# Side-Chain Replacements at a Nanobody Interface with a Dioxygenase Beta Subunit

The surface covered by this nanobody, on the beta subunit of an aromatic-ring-hydroxylating dioxygenase from Pseudomonadota, combined exposed strands, a neighbouring helix and loops carrying both acidic and nonpolar side chains. All structures and outcomes described here were computed, not measured.

Target sequence: MSVTAAIPQEVRNAVADLLAEYGMALDQDRLEDWASLFTDDCDYRVISRENEEQNLPNVMIWCDNRAMLLDRIESYRHVNEYNLHWDRHVIGLPRHFGQVDGLWHVEASYSAFQTDLEGATRLFSVGRYRMGLLMVSGIARIRSAVVVADTGLIPTLLATPL

Starting nanobody: QVQLVESGGGLVQAGGSLRLSCAASGSISSKNIAGWYRQAPGKQRELVAAISPGGKTLYADSVKGRFTISRDNAKNTVYLQMNSLKPGDTAVYYCNLIDQGYHGNIYYWGQGTQVTVSS

Modelled complex:
């Protein structure tokens, strides 16, 4: 029996809970709660699949600890004061890739929408998450996350974290 | 306006070493992402190495173990130590900074410095 074929149910449940809270915290403007899903020494990157395929500068955002995520949240709040909108993250079911070096590896698709004050809803970003997770007392915490956006053409530098 | 100036290129024998420097001048966020790219004649520009504001690094597979990117945030200077150079490393090397401020990413490129590795 391979370790990859036997993902513990506790891990599956914790990952489902993590992804649900991930999207809901972002959508409800609970950005400090979103940042608390990460470990102190986390690594968070947003890269573009499009730019990777074209050998262009690929890293759009790189936060190399939770303190940097918190600093970026402050910047998002500043921008959002002048550009009010509602966000919606729709996150797909996780695929599990097992445990390597103490981290549980998962991927999930995402679609992020924004609705403006006039009620127009538009697709803002689509892509996938690649995450390495630690289990801490039955709760999954994000040690590493790479958001792979299908396009690098995001009109503003993220009105909300992806 | 930010300007990037590369230095340290030149001609070196295979197996030798070079250290490239990239100095940034002007107003730029301390949270920038820095990188080195290279372009050989007739080829597309490719990433060589990148470094986060906090010093985490990424390398192209072709240079892992031979090249080291580093930075001095106080001086806004980025370095590339290139060891065990091969003729295939011959290219123009470009410094890149990505200012990841909340107004959107701003990309800065240097003019490039030639590295030639002779056999």
């Amino acid at each position: 029996m391979s370790v990859t074929a036997a993902i513990p149910q506790e891990v599956r449940n914790a990952v489902a809970d993590l992804l649900a809270e991930y999207g809901m915290a972002l959508d409800q403007d609970r950005l400090e709660d979103w940042a608390s899903l990460f470990t102190d020494d986390c690594d968070y990157r947003v890269i573009s699949r499009e730019n990777e395929e074209q050998n262009l500068p690929n890293v759009m955002i790189w936060c190399d600890n939770r303190a940097m995520l918190l600093d970026r949240i402050e910047s998002y709040r500043h921008v959002n004061e002048y550009n009010l909108h509602w966000d919606r993250h729709v996150i797909g079911l996780p695929r599990h890739f097992g445990q390597v070096d103490g981290l549980w590896h998962v991927e999930a698709s995402y679609s992020a929408f924004q609705t403006d004050l006039e009620g127009a809803t538009r697709l803002f970003s689509v892509g996938r998450y690649r995450m390495g997770l630690l289990m801490v007392s039955g709760i999954a915490r994000i040690r590493s996350a790479v958001v792979v956006a299908d396009t690098g053409l995001i009109p503003t530098l993220l009105a909300t974290p992806l | 306006q930010v300007q990037l100036v590369e230095s340290g290129g030149g001609l070196v024998q295979a197996g030798g070493s070079l250290r490239l420097s990239c100095a940034a001048s002007g107003s730029i966020s301390s949270k920038n992402i820095a990188g080195w790219y290279r372009q050989a004649p007739g080829k597309q520009r490719e990433l060589v190495a990148a470094i986060s504001p906090g010093g985490k690094t990424l390398y192209a597979d072709s240079v892992k173990g031979r090249f080291t990117i580093s930075r001095d945030n106080a001086k806004n200077t980025v370095y590339l130590q290139m060891n065990s150079l091969k003729p295939g490393d011959t290219a123009v090397y470009y410094c890149n900074l990505i200012d990841q401020g909340y107004h959107g990413n701003i990309y800065y490129w240097g003019q490039g410095t030639q590295v030639t590795v002779s056999s």

Numbering is sequential along each chain and follows no antibody scheme. Initially, the binder's CDR2 lay against target D43, W62, D64 and M68, while CDR3 reached target M60, W62 and the helix around S75. Each variant was made from, and compared with, the best design so far, termed the reference.

## 1. P53H

The P53H variant was predicted to be a worse binder than the reference. This CDR2 proline had rested on target M68, whereas histidine only grazed target D64. Binder K56 gained a hydrogen bond to the target's D41 backbone, but this apparently did not offset losing proline's nonpolar contact or rigidity.

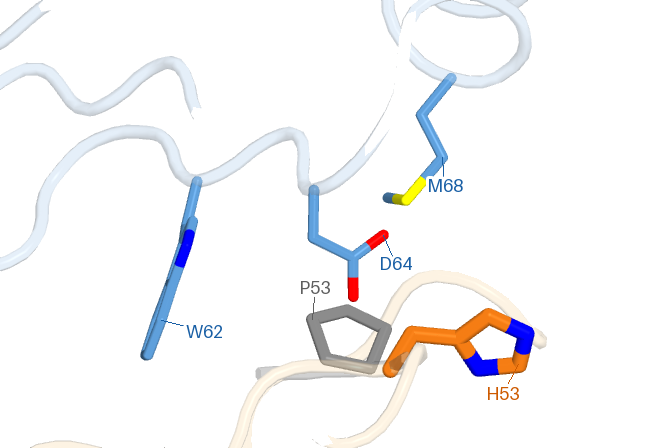
P53H near target W62, D64 and M68, with the old side chain gray, the new one orange and target residues blue. Only one of the repeated predictions is pictured each time, with dashes for its possible hydrogen bonds; the discussion ignores those that don't recur across predictions.

## 2. S52W+K56V+Q100Y

The predicted effect of S52W+K56V+Q100Y was much weaker binding. In CDR2, S52 had hydrogen-bonded to target D64 and K56 had formed a salt bridge with target D43; in CDR3, Q100 had bonded to the target's W62 backbone. These polar partners were removed together, and the complex could not be modelled reliably, so their individual importance remained unresolved.

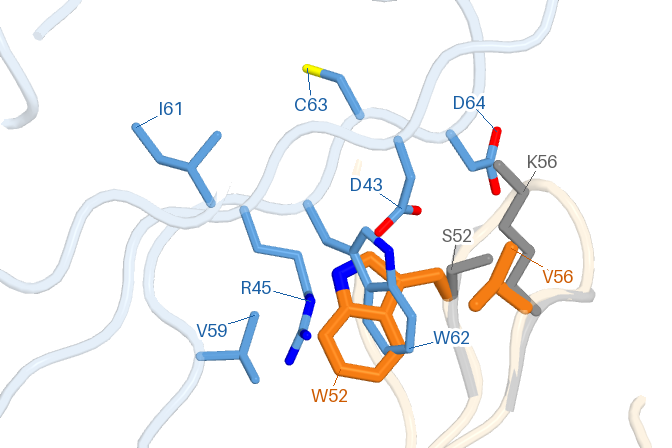
K56V and S52W laid onto the reference pose, near target D43, W62 and D64.

## 3. L58Y

In essence, L58Y reduced predicted binding. The CDR2 leucine had packed against target W62, which tyrosine scarcely reached, and binder Y102 lost contact with target H78. A flat, rigid ring may have fitted beside the tryptophan less well than a branched aliphatic group.

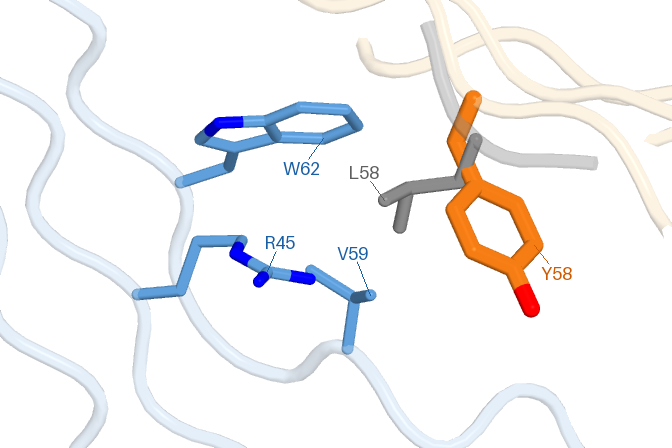
L58Y beside target R45, V59 and W62.

## 4. K56S+L58F+G104S

Predicted binding after K56S+L58F+G104S deteriorated sharply, leaving no dependable bound arrangement. Serine could not reproduce the lysine's salt bridge to target D43, and phenylalanine again placed a ring where leucine had met target W62. CDR3 residue G104 had made no consistent contact. Either CDR2 replacement was a plausible cause, though neither was isolated.

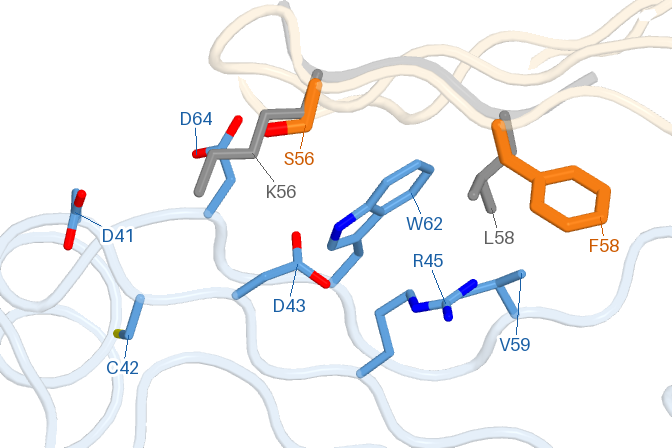
K56S and L58F near target D43, W62 and D64.

## 5. G54F

The G54F variant was modelled as a poorer binder than the reference. This CDR2 position kept its backbone hydrogen bond to target D64, and the ring added packing against target D64 and M68. The contacts therefore did not explain the decline; the turn may have needed glycine's backbone freedom.

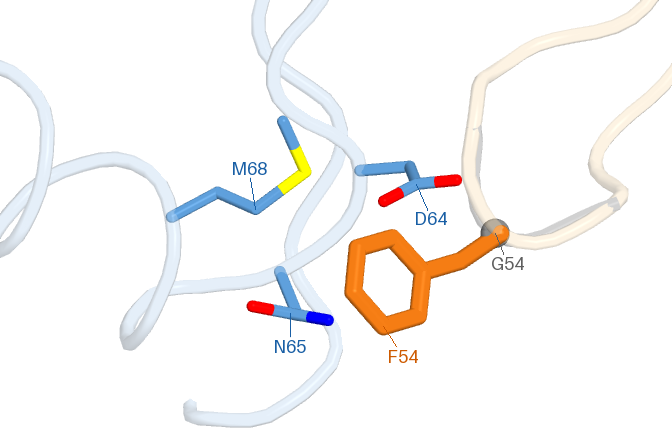
G54F beside target D64, N65 and M68.

## 6. I33F

With I33F, predicted binding became neither stronger nor weaker. The CDR1 phenylalanine retained isoleucine's contact with target W62 and extended to target V59, while binder Y102 lost target H78. This nonpolar patch seemed to accommodate a ring without net benefit, and the starting design remained the reference.

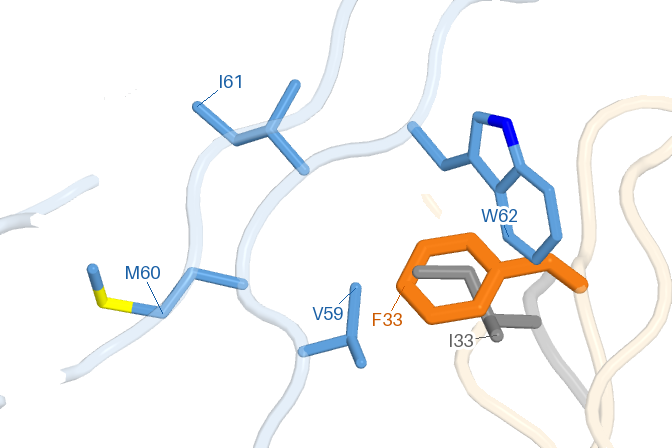
I33F against target V59, M60, I61 and W62.

## 7. I98L+G104Y+Y107W

Together, I98L+G104Y+Y107W boosted predicted binding, and this CDR3 variant became the reference. I98 and Y107 had only skimmed target V59 and P57, respectively, and G104 had lacked a stable partner. Now L98 packed against target M60, Y104 against T156 and W107 against P57, although binder Y102 lost target H78. Greater burial of nonpolar surface probably helped, but no single replacement could be credited.

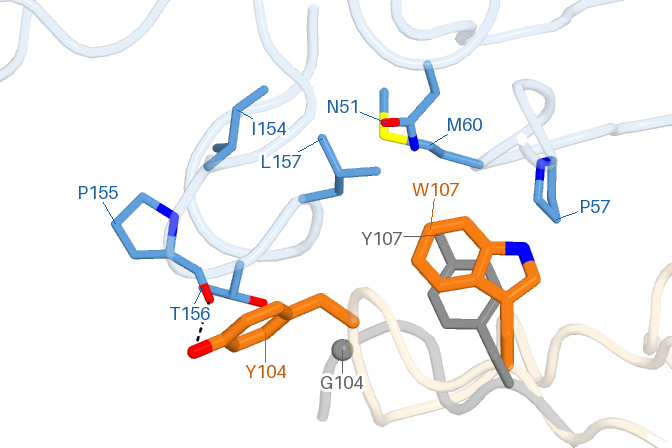
Y107W and G104Y near target P57, M60, T156 and L157.

## 8. S52L+Y104V+N105R

Modelled binding after S52L+Y104V+N105R fell steeply, and the nanobody could not be placed with confidence. Leucine lacked the hydroxyl through which S52 had bonded to target D64, valine removed the ring lying on target T156, and arginine introduced charge where N105 had brushed target M60. Any of these could have contributed.

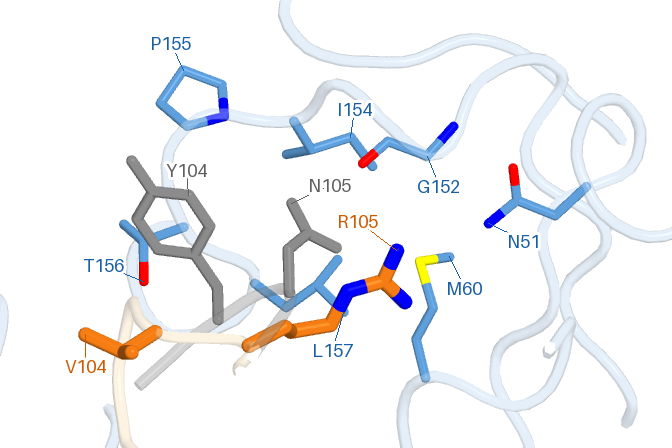
N105R and Y104V laid onto the reference pose, near target M60, T156 and L157.

## 9. I33R+G55A+N105D

The I33R+G55A+N105D variant was predicted to bind far worse than the reference, with no trustworthy pose. I33 had packed against target I61 and W62, whereas G55 and N105 had made only marginal contact with target D64 and M60. Burying arginine's charge against nonpolar residues may have been costly, although the other replacements were not excluded.

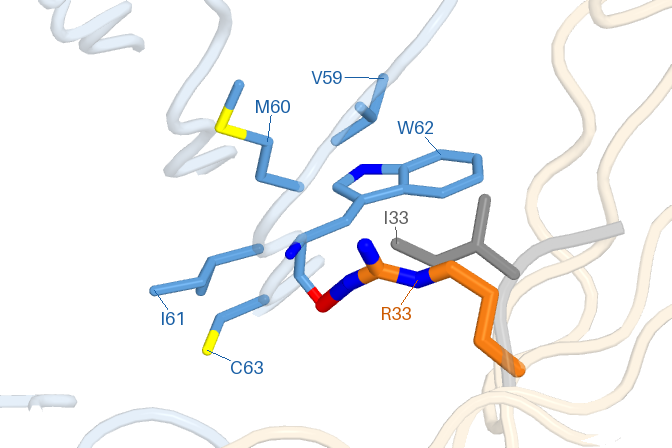
I33R facing target V59, I61 and W62.

## 10. K56R

The computed effect of K56R was stronger binding, and the replacement was carried forward. Lysine had hydrogen-bonded to the target backbone at C42 and D64 and paired with D43, but lay near the like charge of target R143. Arginine kept those bonds, added a hydrogen bond to the D41 backbone and a salt bridge with D64, and showed no such clash of charges. Its broad guanidinium group presumably suited this cluster of oxygen atoms better.

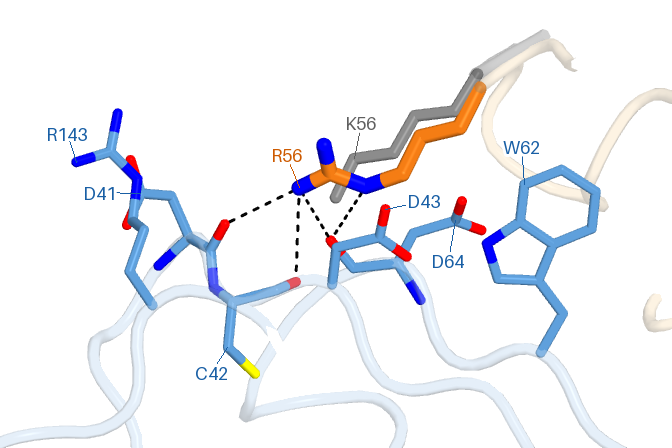
K56R among target D41, C42, D43, W62, D64 and R143.

## 11. I33V+I51T+G54Y

Taken together, I33V+I51T+G54Y reduced predicted binding. The shorter valine kept target W62 but lost I61, while CDR2 position 51 remained peripheral to target W62. Y54 added packing on target D64 and M68, as phenylalanine had, and binder Y102 regained target H78. Reduced strand coverage or the loss of glycine could have outweighed these gains.

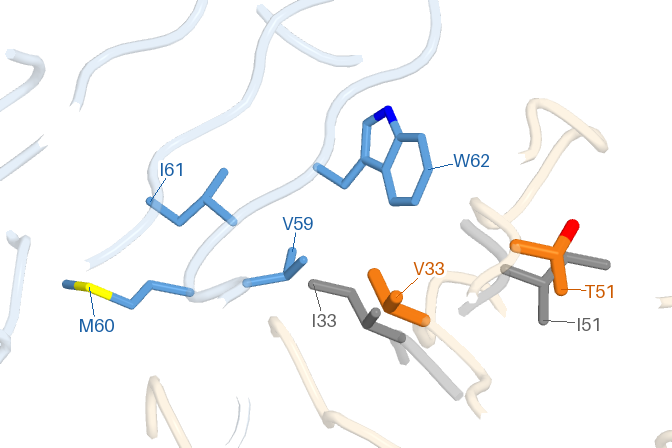
I33V and I51T near target V59, I61 and W62.

## 12. G55L

Computed binding after G55L deteriorated. Like glycine, leucine hardly met target D64. Nearby, binder S52 gained packing on D64, but binder R56 lost its salt bridge to it, suggesting that the replacement had disturbed the CDR2 turn without supplying a useful contact of its own.

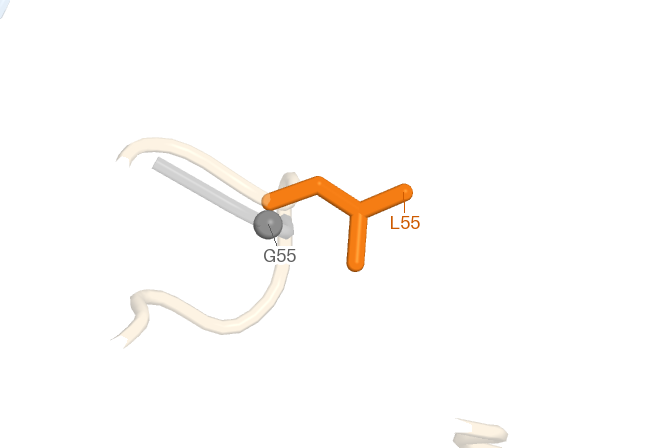
G55L, with no target residue close enough to be drawn.

## 13. G55T+R56D+Y102R

The G55T+R56D+Y102R variant was expected to bind far worse than the reference, and no credible complex emerged. Aspartate reversed the charge facing target D43 and D64, making repulsion a reasonable explanation. However, the variant also lost G55 and the CDR3 tyrosine that had hydrogen-bonded to target S75 and packed against V79.

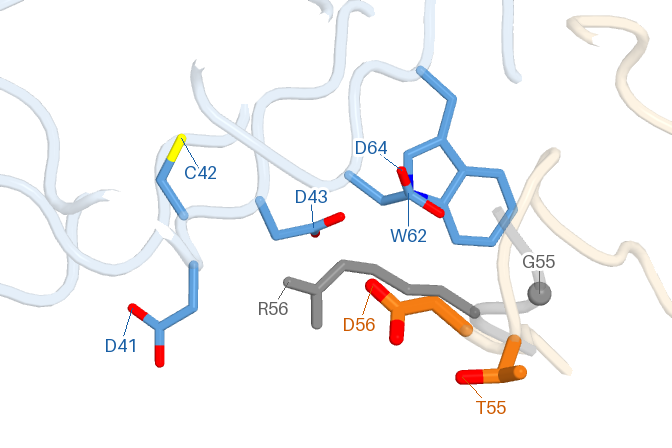
R56D and G55T near target D41, D43 and D64.

## 14. L98V

The predicted effect of L98V was stronger binding, making this variant the reference. Leucine had contacted target M60; valine instead packed against P57, and binder H103 gained target L157. Binder framework residue Y37 lost P57, and R56 lost its salt bridge to target D43. The smaller side chain may have let CDR3 settle more favorably, although this mixed exchange of contacts gave no clear explanation.

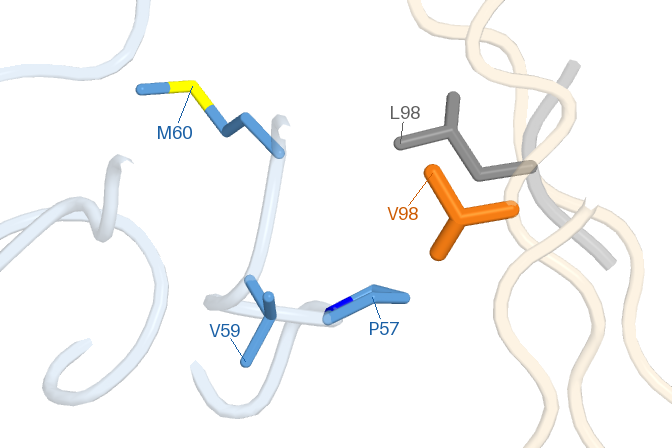
L98V beside target P57, V59 and M60.

## 15. G54D+Q100F+Y102R

G54D+Q100F+Y102R greatly reduced predicted binding and left the pose undetermined. Binder Q100 had packed against target I61 and bonded to the W62 backbone, a bond phenylalanine's side chain could not make. D54 brought negative charge beside target D64, while Y102 had by then only lightly contacted target S75 and A159. The effects could not be separated.

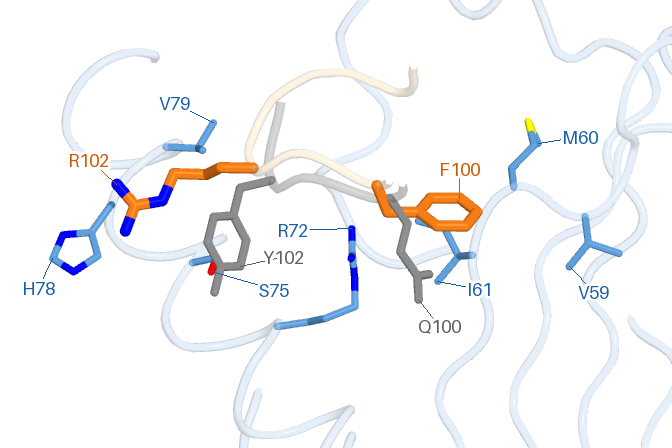
Q100F and Y102R laid onto the reference pose, near target I61, R72 and S75.

## 16. I33L

Predicted binding after I33L deteriorated markedly. Isoleucine had spanned target V59, I61 and W62, but its isomer missed I61. Binder Q100 also lost I61, R56 its packing on target D64, and H103 target L157. Since phenylalanine had been tolerated in the starting design, the penalty probably reflected precise fit within this later interface.

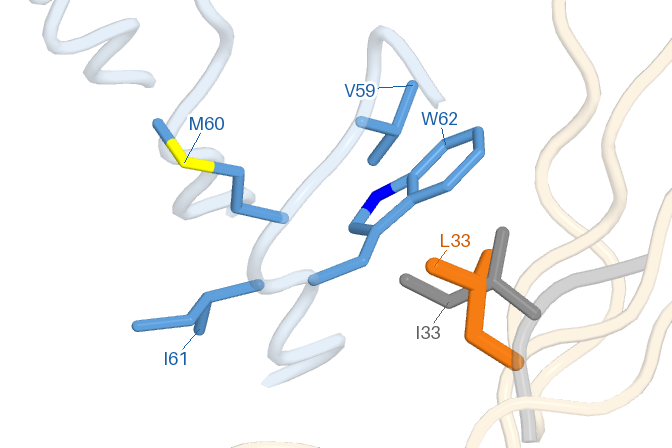
I33L against target V59, M60, I61 and W62.

## Final design and preferences of the target

The best design carried I98V+G104Y+Y107W+K56R. It had a confidently modelled interface and was predicted to bind far better than the starting nanobody.

Final nanobody: QVQLVESGGGLVQAGGSLRLSCAASGSISSKNIAGWYRQAPGKQRELVAAISPGGRTLYADSVKGRFTISRDNAKNTVYLQMNSLKPGDTAVYYCNLVDQGYHYNIWYWGQGTQVTVSS

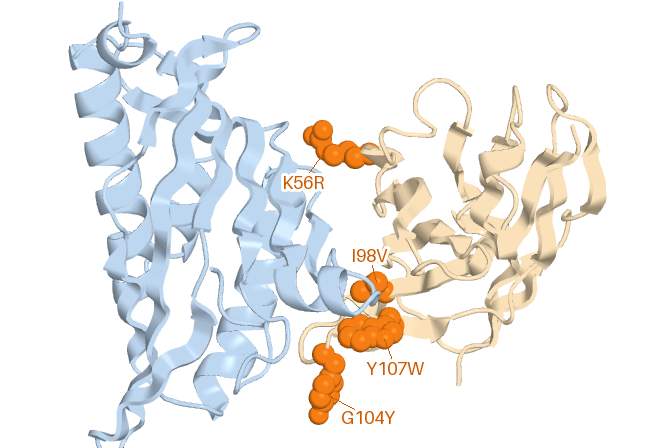
The final complex, with the target pale blue, the binder pale orange and side chains differing from the start as orange spheres.

The predictions favored close nonpolar packing around target W62, supplied by binder I33 and L58, with Q100 hydrogen-bonding to its backbone. At the acidic patch of target D41, D43 and D64, they favored arginine at binder position 56, whose bonds to the target backbone outlasted its salt bridges, alongside S52 and the flexible G54 and G55. Target P57 was best covered by compact V98 and aromatic W107, with binder H103 reaching target L157, although W107 and Y104 were never introduced separately.

The predictions disfavored leucine at binder position 33, histidine at 53, tyrosine at 58 and bulky replacements of the CDR2 glycines. Removing the polar groups of S52 or Q100, or placing acids near target D64, also appeared risky, but only on the evidence of combined replacements.